Side-chain changes in a nanobody modelled against a bacterial Rieske protein

A tyrosine, flanked by an isoleucine and a proline, marks the site examined here on a bacterial Rieske 2Fe-2S domain-containing protein. The binder is a 112-residue nanobody. All structures and outcomes below are computed predictions, plausible but untested by experiment.

Target sequence: MTEYKKVCPASEIPEGEAVRVEVDGVPVALVRTEGEIYACHDVCTHEEVPLSEGDIEGTTIECWLHGSCFDLLTGQPTSLPATEPVAIYPVKIDGDDVLVAVDDKKG

Starting nanobody: EVQLVESGGGLVQAGGSLRLSCVASGIIIRDYVMAWYRQPPGNERDWVATIRDDRTLYADSVKGRFTVSRDNAKNTLYLQMNSLEPEDTATYYCWDNARKIWGQGTLVTVSS

Predicted complex (target, then binder):
Amino acid sequence: MTEYKKVCPASEIPEGEAVRVEVDGVPVALVRTEGEIYACHDVCTHEEVPLSEGDIEGTTIECWLHGSCFDLLTGQPTSLPATEPVAIYPVKIDGDDVLVAVDDKKG
Amino acid sequence: EVQLVESGGGLVQAGGSLRLSCVASGIIIRDYVMAWYRQPPGNERDWVATIRDDRTLYADSVKGRFTVSRDNAKNTLYLQMNSLEPEDTATYYCWDNARKIWGQGTLVTVSS
């Protein structure tokens, strides 16, 4: 069962920007771009720096340290040096609430 | 234990069709980003298709010929492959992006 958690108001994520939140101890970058909100793991797979501090271009987010780019739709790295995908988390919007699921929950 | 198990691979003539399945156990795949990759013999693993929510994305080489879908009631990911070409010969892998889980693969061989 997908366990969505309320993380922040959607109105507090500006277009073209990323906000770091923590969901059950997992660092998550919330990114609004081209009118949609995406959630990805907030640690670059090449270096352990926050992706939420990177540049956003379309559906791509760029790590500031070495310039690795990731596609927010698929998690795939789109430029070197990163070669491993970044995790993309389910997001839904309920009114002004952003909800994110990071793990399955077992009862 | 968490597993992704692919099936449906086999030998098919060029122009033919196959449907691959990937059954997930120990996790629920609904809402999560799921993908198909393939590894041609002697080559790197290549991205084929991704499904997220109700959106699907495809590599240019398969666009229009392949369709990714999922059946949430069966916890199963599918890849419908039409108009198969010899260049589609590869081992096909199911991928759960958020949990970083690979399936074991199913071999597809397309003969001319």

Numbering runs sequentially along each chain and follows no antibody scheme. Every change is made in the nanobody, and target residues are identified as such. Each trial is compared with the template, the best design up to that point.

At the start, CDR1 lies near target Tyr4, Pro90 and Asp104, CDR2 meets target Leu73 and Thr74, and CDR3 follows the target loop from Pro85 to Tyr89. Framework Tyr37 and Trp47 hydrogen-bond to target Gln76.

1. Changing isoleucine 28 to lysine and alanine 98 to isoleucine is predicted to lower binding. In the template, the backbone of Ile28 (CDR1) hydrogen-bonds to target Asp104, and Ala98 (CDR3) rests against target Tyr89. The variant cannot be placed with confidence. A branched side chain may crowd the tyrosine, but the effects of the two changes cannot be separated. Neither is kept.

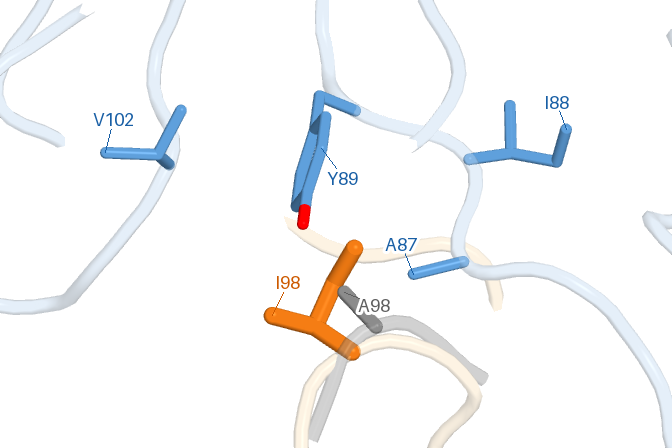
Alanine 98 to isoleucine, overlaid on the template pose near target Ile88 and Tyr89, with the old side chain gray, the new one orange and target residues blue. Dashes in these pictures mark polar contacts in a single prediction; the text goes by what most predictions agree on, which may be fewer bonds.

2. According to the prediction, the variant with tyrosine 32 to phenylalanine and alanine 98 to proline binds better than the template. Phe32 (CDR1) lacks the hydrogen bond that tyrosine makes to the backbone of target Asp103, but stays against target Pro90 and also reaches target Thr2. Pro98 preserves the contact with target Tyr89, and framework Tyr37 now lies against target Gln76. Proline may help by stiffening CDR3 while offering a compact ring to the tyrosine. Both changes enter the template.

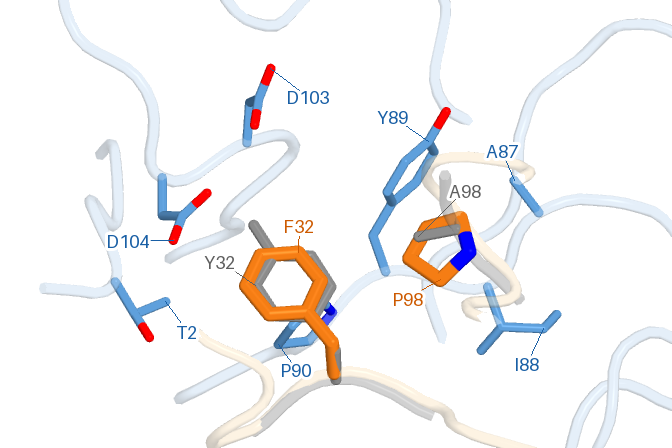
Tyrosine 32 to phenylalanine and alanine 98 to proline, near target Tyr89, Pro90 and Asp103.

3. The variant with leucine 57 to isoleucine, arginine 99 to proline and lysine 100 to glutamine is expected to lose much of its affinity. Leu57 (CDR2) covers target Leu73 and Thr74. In CDR3, Arg99 leans on target Asp103 and Lys100 grazes target Pro85. No reliable pose emerges, so the loss cannot be traced to a particular contact. The template stands.

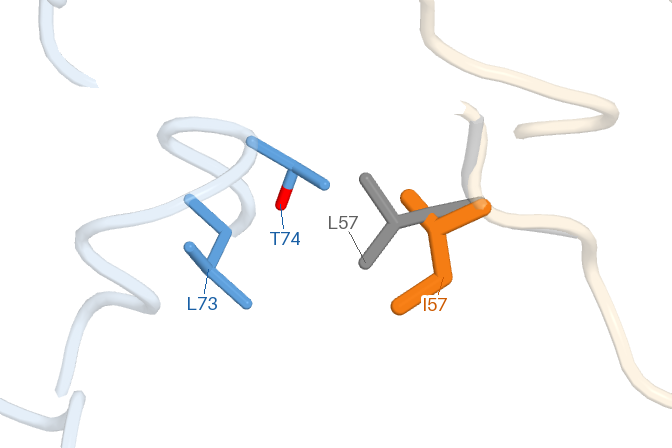
Leucine 57 to isoleucine, overlaid on the template pose beside target Leu73 and Thr74.

4. In the structural model, combining isoleucine 28 to threonine, arginine 99 to proline and lysine 100 to glutamine decreases binding. Ile28 has no stable partner in this template, and the variant's placement is again uncertain. The changes shared with trial 3 remove two positive charges from CDR3 and constrain its backbone, either of which might matter. None is retained.

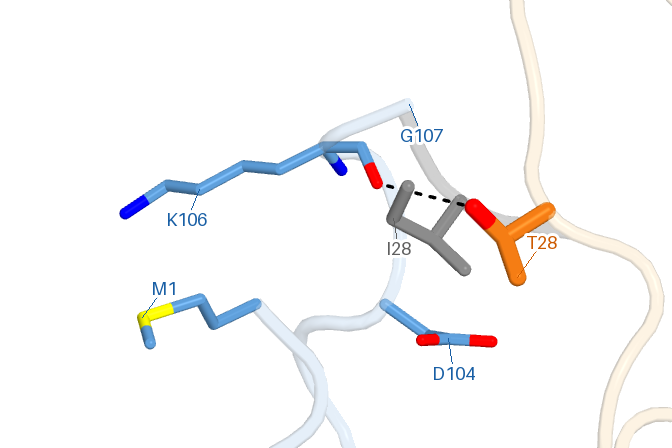
Isoleucine 28 to threonine, near target Met1, Asp104 and Lys106.

5. Changing arginine 55 to histidine and asparagine 97 to serine is predicted to lower binding sharply. Arg55 (CDR2) forms a salt bridge with target Glu36. Asn97 (CDR3) hydrogen-bonds to the backbone of target Thr74, Val86 and Ile88, and sits against target Ala87 and Ile88. The variant has no dependable pose. Serine is probably too short to replace the amide's bonds, and histidine, being mostly neutral, is a poor salt-bridge partner. Both are discarded.

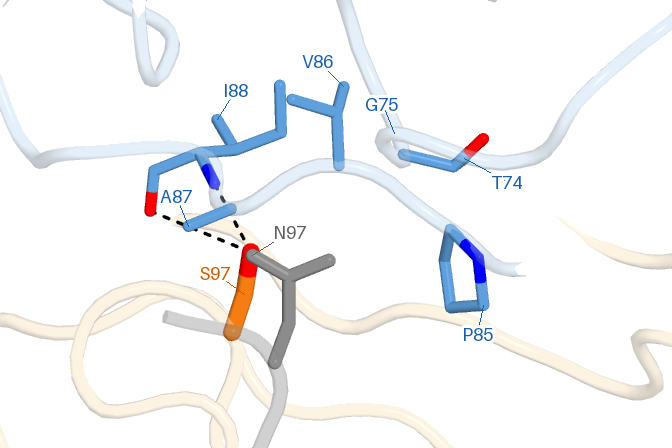
Asparagine 97 to serine, among target Thr74, Val86, Ala87 and Ile88.

6. By the prediction, the variant with isoleucine 28 to threonine and lysine 100 to glutamine binds better than the template. Thr28 brushes target Met1, and Gln100 extends the light contact with target Pro85 to target Val86 and Ala87. These faint contacts explain little, although a neutral side chain may suit that nonpolar stretch. The variant differs from trial 4 only in keeping Arg99, so proline there is unfavorable in this setting. Both changes are carried forward.

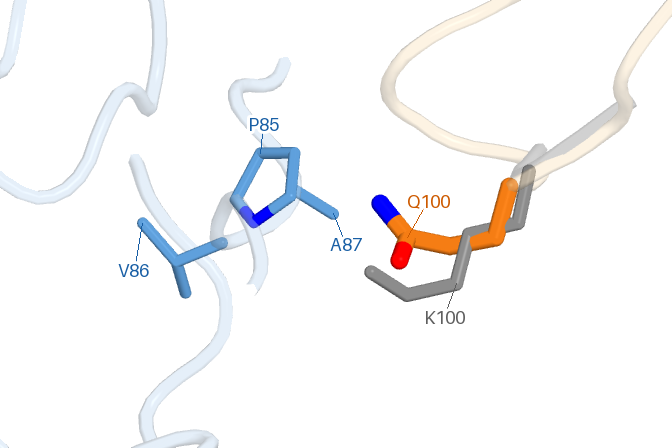
Lysine 100 to glutamine, beside target Pro85, Val86 and Ala87.

7. The variant with aspartate 31 to histidine and leucine 57 to isoleucine is expected to lose affinity. Asp31 (CDR1) hydrogen-bonds to target Thr2 and Tyr4, whereas His31 keeps only the contact with target Pro90. Ile57 still meets target Leu73 and Thr74, but nearby Arg52 (CDR2) loses its bond to the backbone of target Leu73. The missing hydrogen bonds, with nothing gained in exchange, plausibly account for the decline. The template is unchanged.

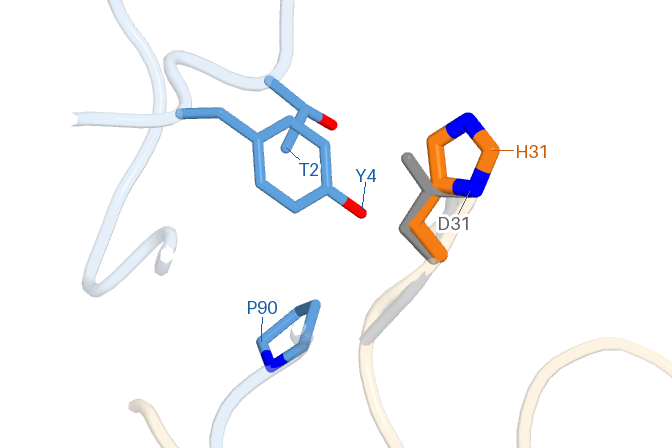
Aspartate 31 to histidine, near target Thr2, Tyr4 and Pro90.

8. According to the structural model, phenylalanine 32 to serine with glutamine 100 to isoleucine greatly decreases binding. The Phe32 ring lies against target Thr2, Pro90, Ala101 and Asp103, while Gln100 only skims target Pro85 to Ala87. The model finds no convincing arrangement for the variant. Serine would leave the ring's space largely empty, making it the likelier cause, though it is not tested alone. Neither change is kept.

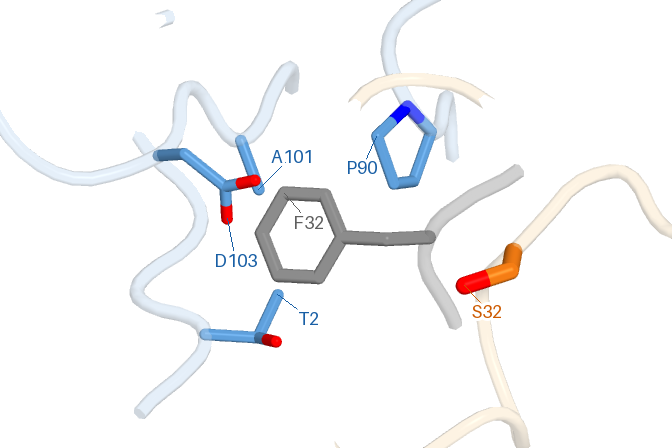
Phenylalanine 32 to serine, near target Thr2, Pro90, Ala101 and Asp103.

9. Changing arginine 30 to serine, aspartate 31 to histidine and arginine 99 to proline is predicted to raise binding substantially. The pose shifts. Arg30 (CDR1) bonds through its backbone to target Thr2, whereas Ser30 hydrogen-bonds to target Asp104. His31 gives up the aspartate's contacts with target Thr2, Tyr4 and Pro90 and just reaches target Asp104. Pro99 settles against target Asp103 and Lys105, replacing the arginine's marginal contacts.

Elsewhere, Phe32 leaves target Thr2 and gains target Ile88 and Tyr89, Ile27 (CDR1) meets target Lys105, and Tyr37 releases target Gln76. His31 and Pro99 both appear in earlier, poorer variants, so the benefit seems to depend on the combination and its new pose. All three changes enter the template.

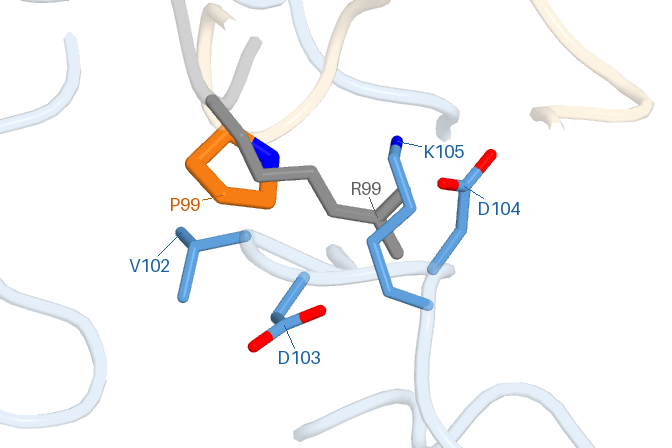
Arginine 99 to proline, beside target Val102, Asp103, Asp104 and Lys105.

10. The prediction has the variant with arginine 52 to lysine and proline 98 to aspartate binding far worse than the template. Arg52 rests on target Leu73 and hydrogen-bonds to its backbone. Pro98 now nestles among target Tyr89, Pro90, Val102 and Asp104, and its backbone bonds to target Asp104 and Lys105. The variant's position is unresolved. Aspartate would put a negative charge in a largely nonpolar niche beside another aspartate, and lysine may not reproduce arginine's bonding geometry. Both are dropped.

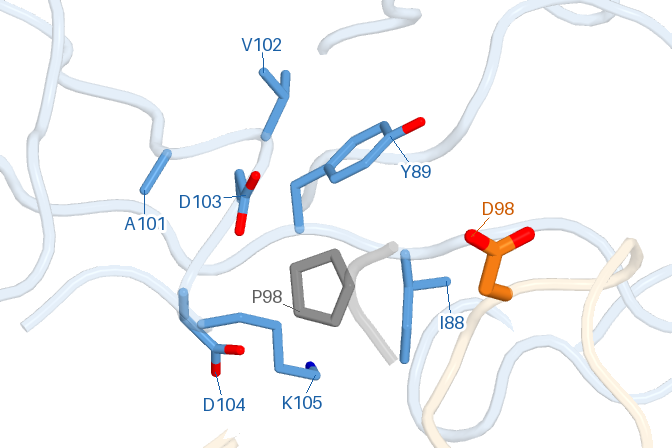
Proline 98 to aspartate, overlaid on the template pose near target Tyr89, Val102 and Asp104.

11. The variant with threonine 28 to serine, serine 30 to glutamine and threonine 50 to serine is expected to suffer a large loss of affinity. Thr28 grazes target Lys105, Ser30 bonds to target Asp104, and Thr50 (CDR2) sits against target Thr74. No trustworthy pose results. Losing the Thr50 methyl group or disturbing the bond at position 30 could contribute, but the contacts do not explain so large a fall. The template stands.

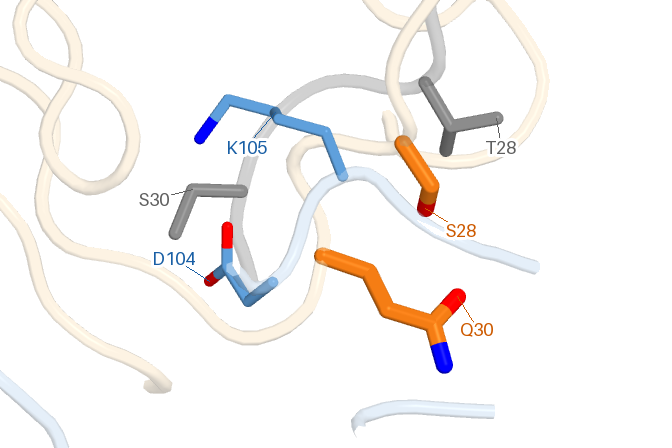
Serine 30 to glutamine and threonine 28 to serine, overlaid on the template pose near target Asp104 and Lys105.

12. In the structural model, arginine 55 to lysine with tryptophan 95 to aspartate strongly decreases binding. Arg55 makes only glancing contact with target Leu73 in this template, while Trp95 (CDR3) lies against target Pro85. The variant cannot be placed reliably. Aromatic rings stack well on proline, so exchanging one for a small, charged group is the more probable cause. Neither change is retained.

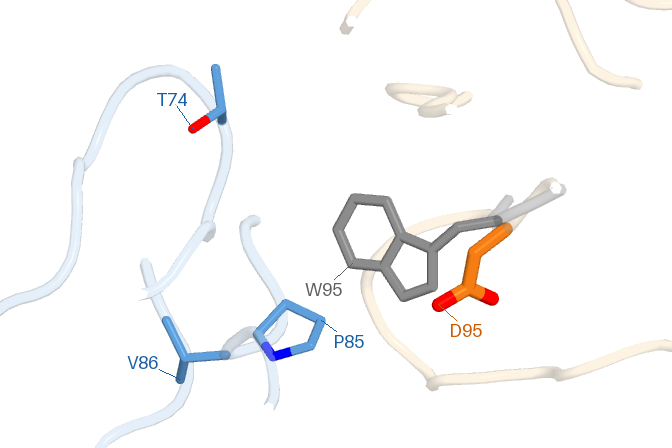
Tryptophan 95 to aspartate, overlaid on the template pose near target Thr74, Pro85 and Val86.

13. Changing phenylalanine 32 to tryptophan and isoleucine 101 to aspartate is predicted to lower binding sharply. Phe32 fits against target Ile88, Tyr89 and Pro90, and Ile101 (CDR3) lies along target Lys105. The model settles on no clear pose. Tryptophan may be too bulky here, and aspartate, although opposite in charge to the lysine, would forfeit nonpolar contact with it. Both are discarded.

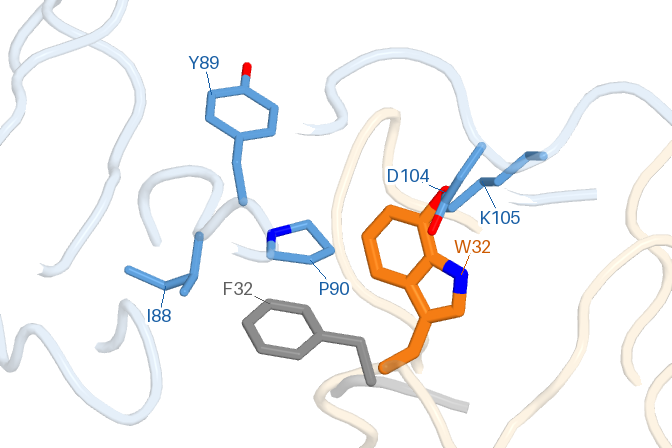
Phenylalanine 32 to tryptophan, near target Ile88, Tyr89 and Pro90.

14. According to the prediction, the variant with histidine 31 to asparagine and arginine 52 to methionine binds far worse than the template. His31 is peripheral, just touching target Asp104. Methionine could offer nonpolar contact to target Leu73, but its side chain cannot donate Arg52's hydrogen bond. The pose is uncertain. As in trial 10, the result suggests a need for arginine, without isolating it. The template is unchanged.

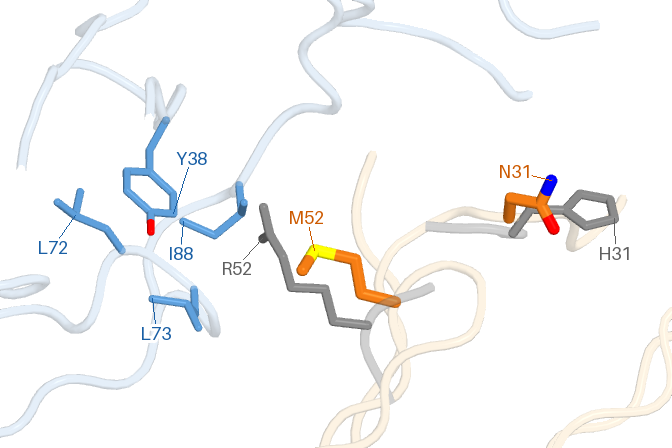
Arginine 52 to methionine and histidine 31 to asparagine, with target Tyr38, Leu72, Leu73 and Ile88.

15. The variant with serine 30 to arginine and leucine 57 to phenylalanine is expected to keep roughly the template's affinity. Arg30 trades serine's hydrogen bond for packing against target Asp104, bonds through its backbone to target Lys105, and bonds to the backbone of target Lys106. Phe57 sits more fully against target Leu73 and Thr74, and the Phe32 backbone gains a bond to target Asp104. However, Ile27 and Asp96 (CDR3) lose their packing against target Lys105, while Asp96 also escapes the like charge of target Asp104. Gains and losses appear to cancel, and neither change is adopted.

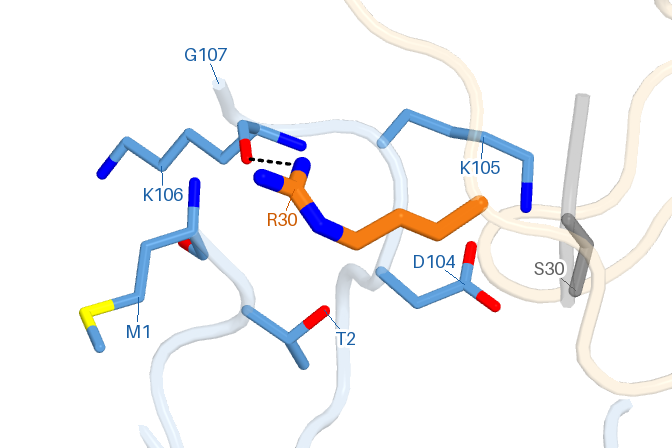
Serine 30 to arginine, near target Asp104, Lys105 and Lys106.

16. According to the structural model, combining histidine 31 to aspartate, phenylalanine 32 to aspartate and glutamine 100 to lysine greatly decreases binding. In the template, His31 is close to target Asp104, Phe32 covers target Ile88 to Pro90, and Gln100 rests on target Ala87. No credible pose is found. The variant would place charges against nonpolar surfaces and add an acid near target Asp104, any of which could hurt. None is kept.

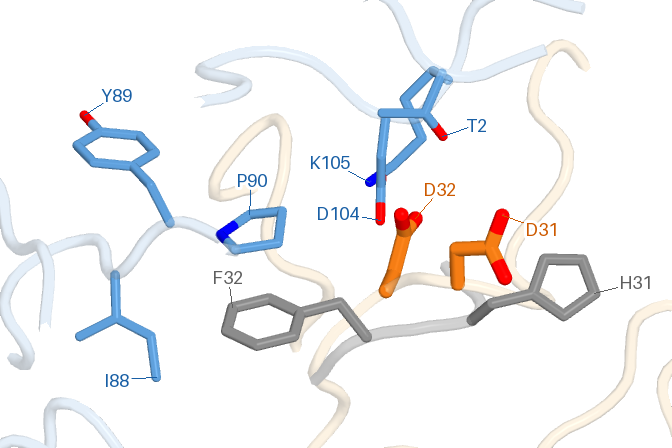
Phenylalanine 32 and histidine 31 to aspartate, overlaid on the template pose near target Ile88, Tyr89, Pro90 and Asp104.

The best design is that of trial 9, which carries Thr28, Ser30, His31, Phe32, Pro98, Pro99 and Gln100. It is predicted to bind far better than the starting nanobody, with a confidently modelled interface.

Final nanobody: EVQLVESGGGLVQAGGSLRLSCVASGITISHFVMAWYRQPPGNERDWVATIRDDRTLYADSVKGRFTVSRDNAKNTLYLQMNSLEPEDTATYYCWDNPPQIWGQGTLVTVSS

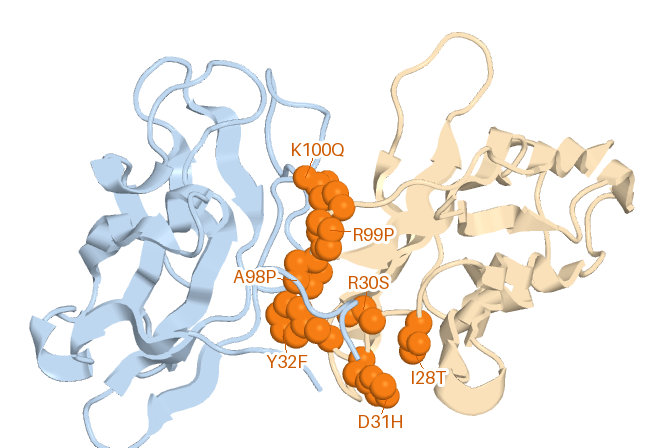
The final complex, with the target pale blue, the nanobody pale orange and side chains that differ from the start as orange spheres.

The predictions favor close, largely nonpolar contact with target Ile88, Tyr89 and Pro90. The binder supplies this through a phenyl ring at position 32, valine at 33 and a compact proline at 98, with the Asn97 amide bonding to the backbone of target Ile88. Target Pro85 is met by aromatic Tyr37, Trp95 and Trp102, and target Ala87 by neutral Gln100.

On one flank, the model favors arginine at 52 for the backbone of target Leu73, with Thr50 against target Thr74. On the other, target Lys105 is met by nonpolar Ile27, Pro99 and Ile101 and forms a salt bridge with Asp96, while Ser30 bonds to target Asp104. Positions 30 and 57 tolerate larger side chains in at least one pairing, and His31 and Pro99 are favored only in combination with other changes.

Most changes are tested in groups, so individual assignments remain inferences. With that limit, the predictions argue against putting aspartate at nonpolar contacts, markedly shrinking or enlarging residue 32, shortening Asn97 or replacing Arg52.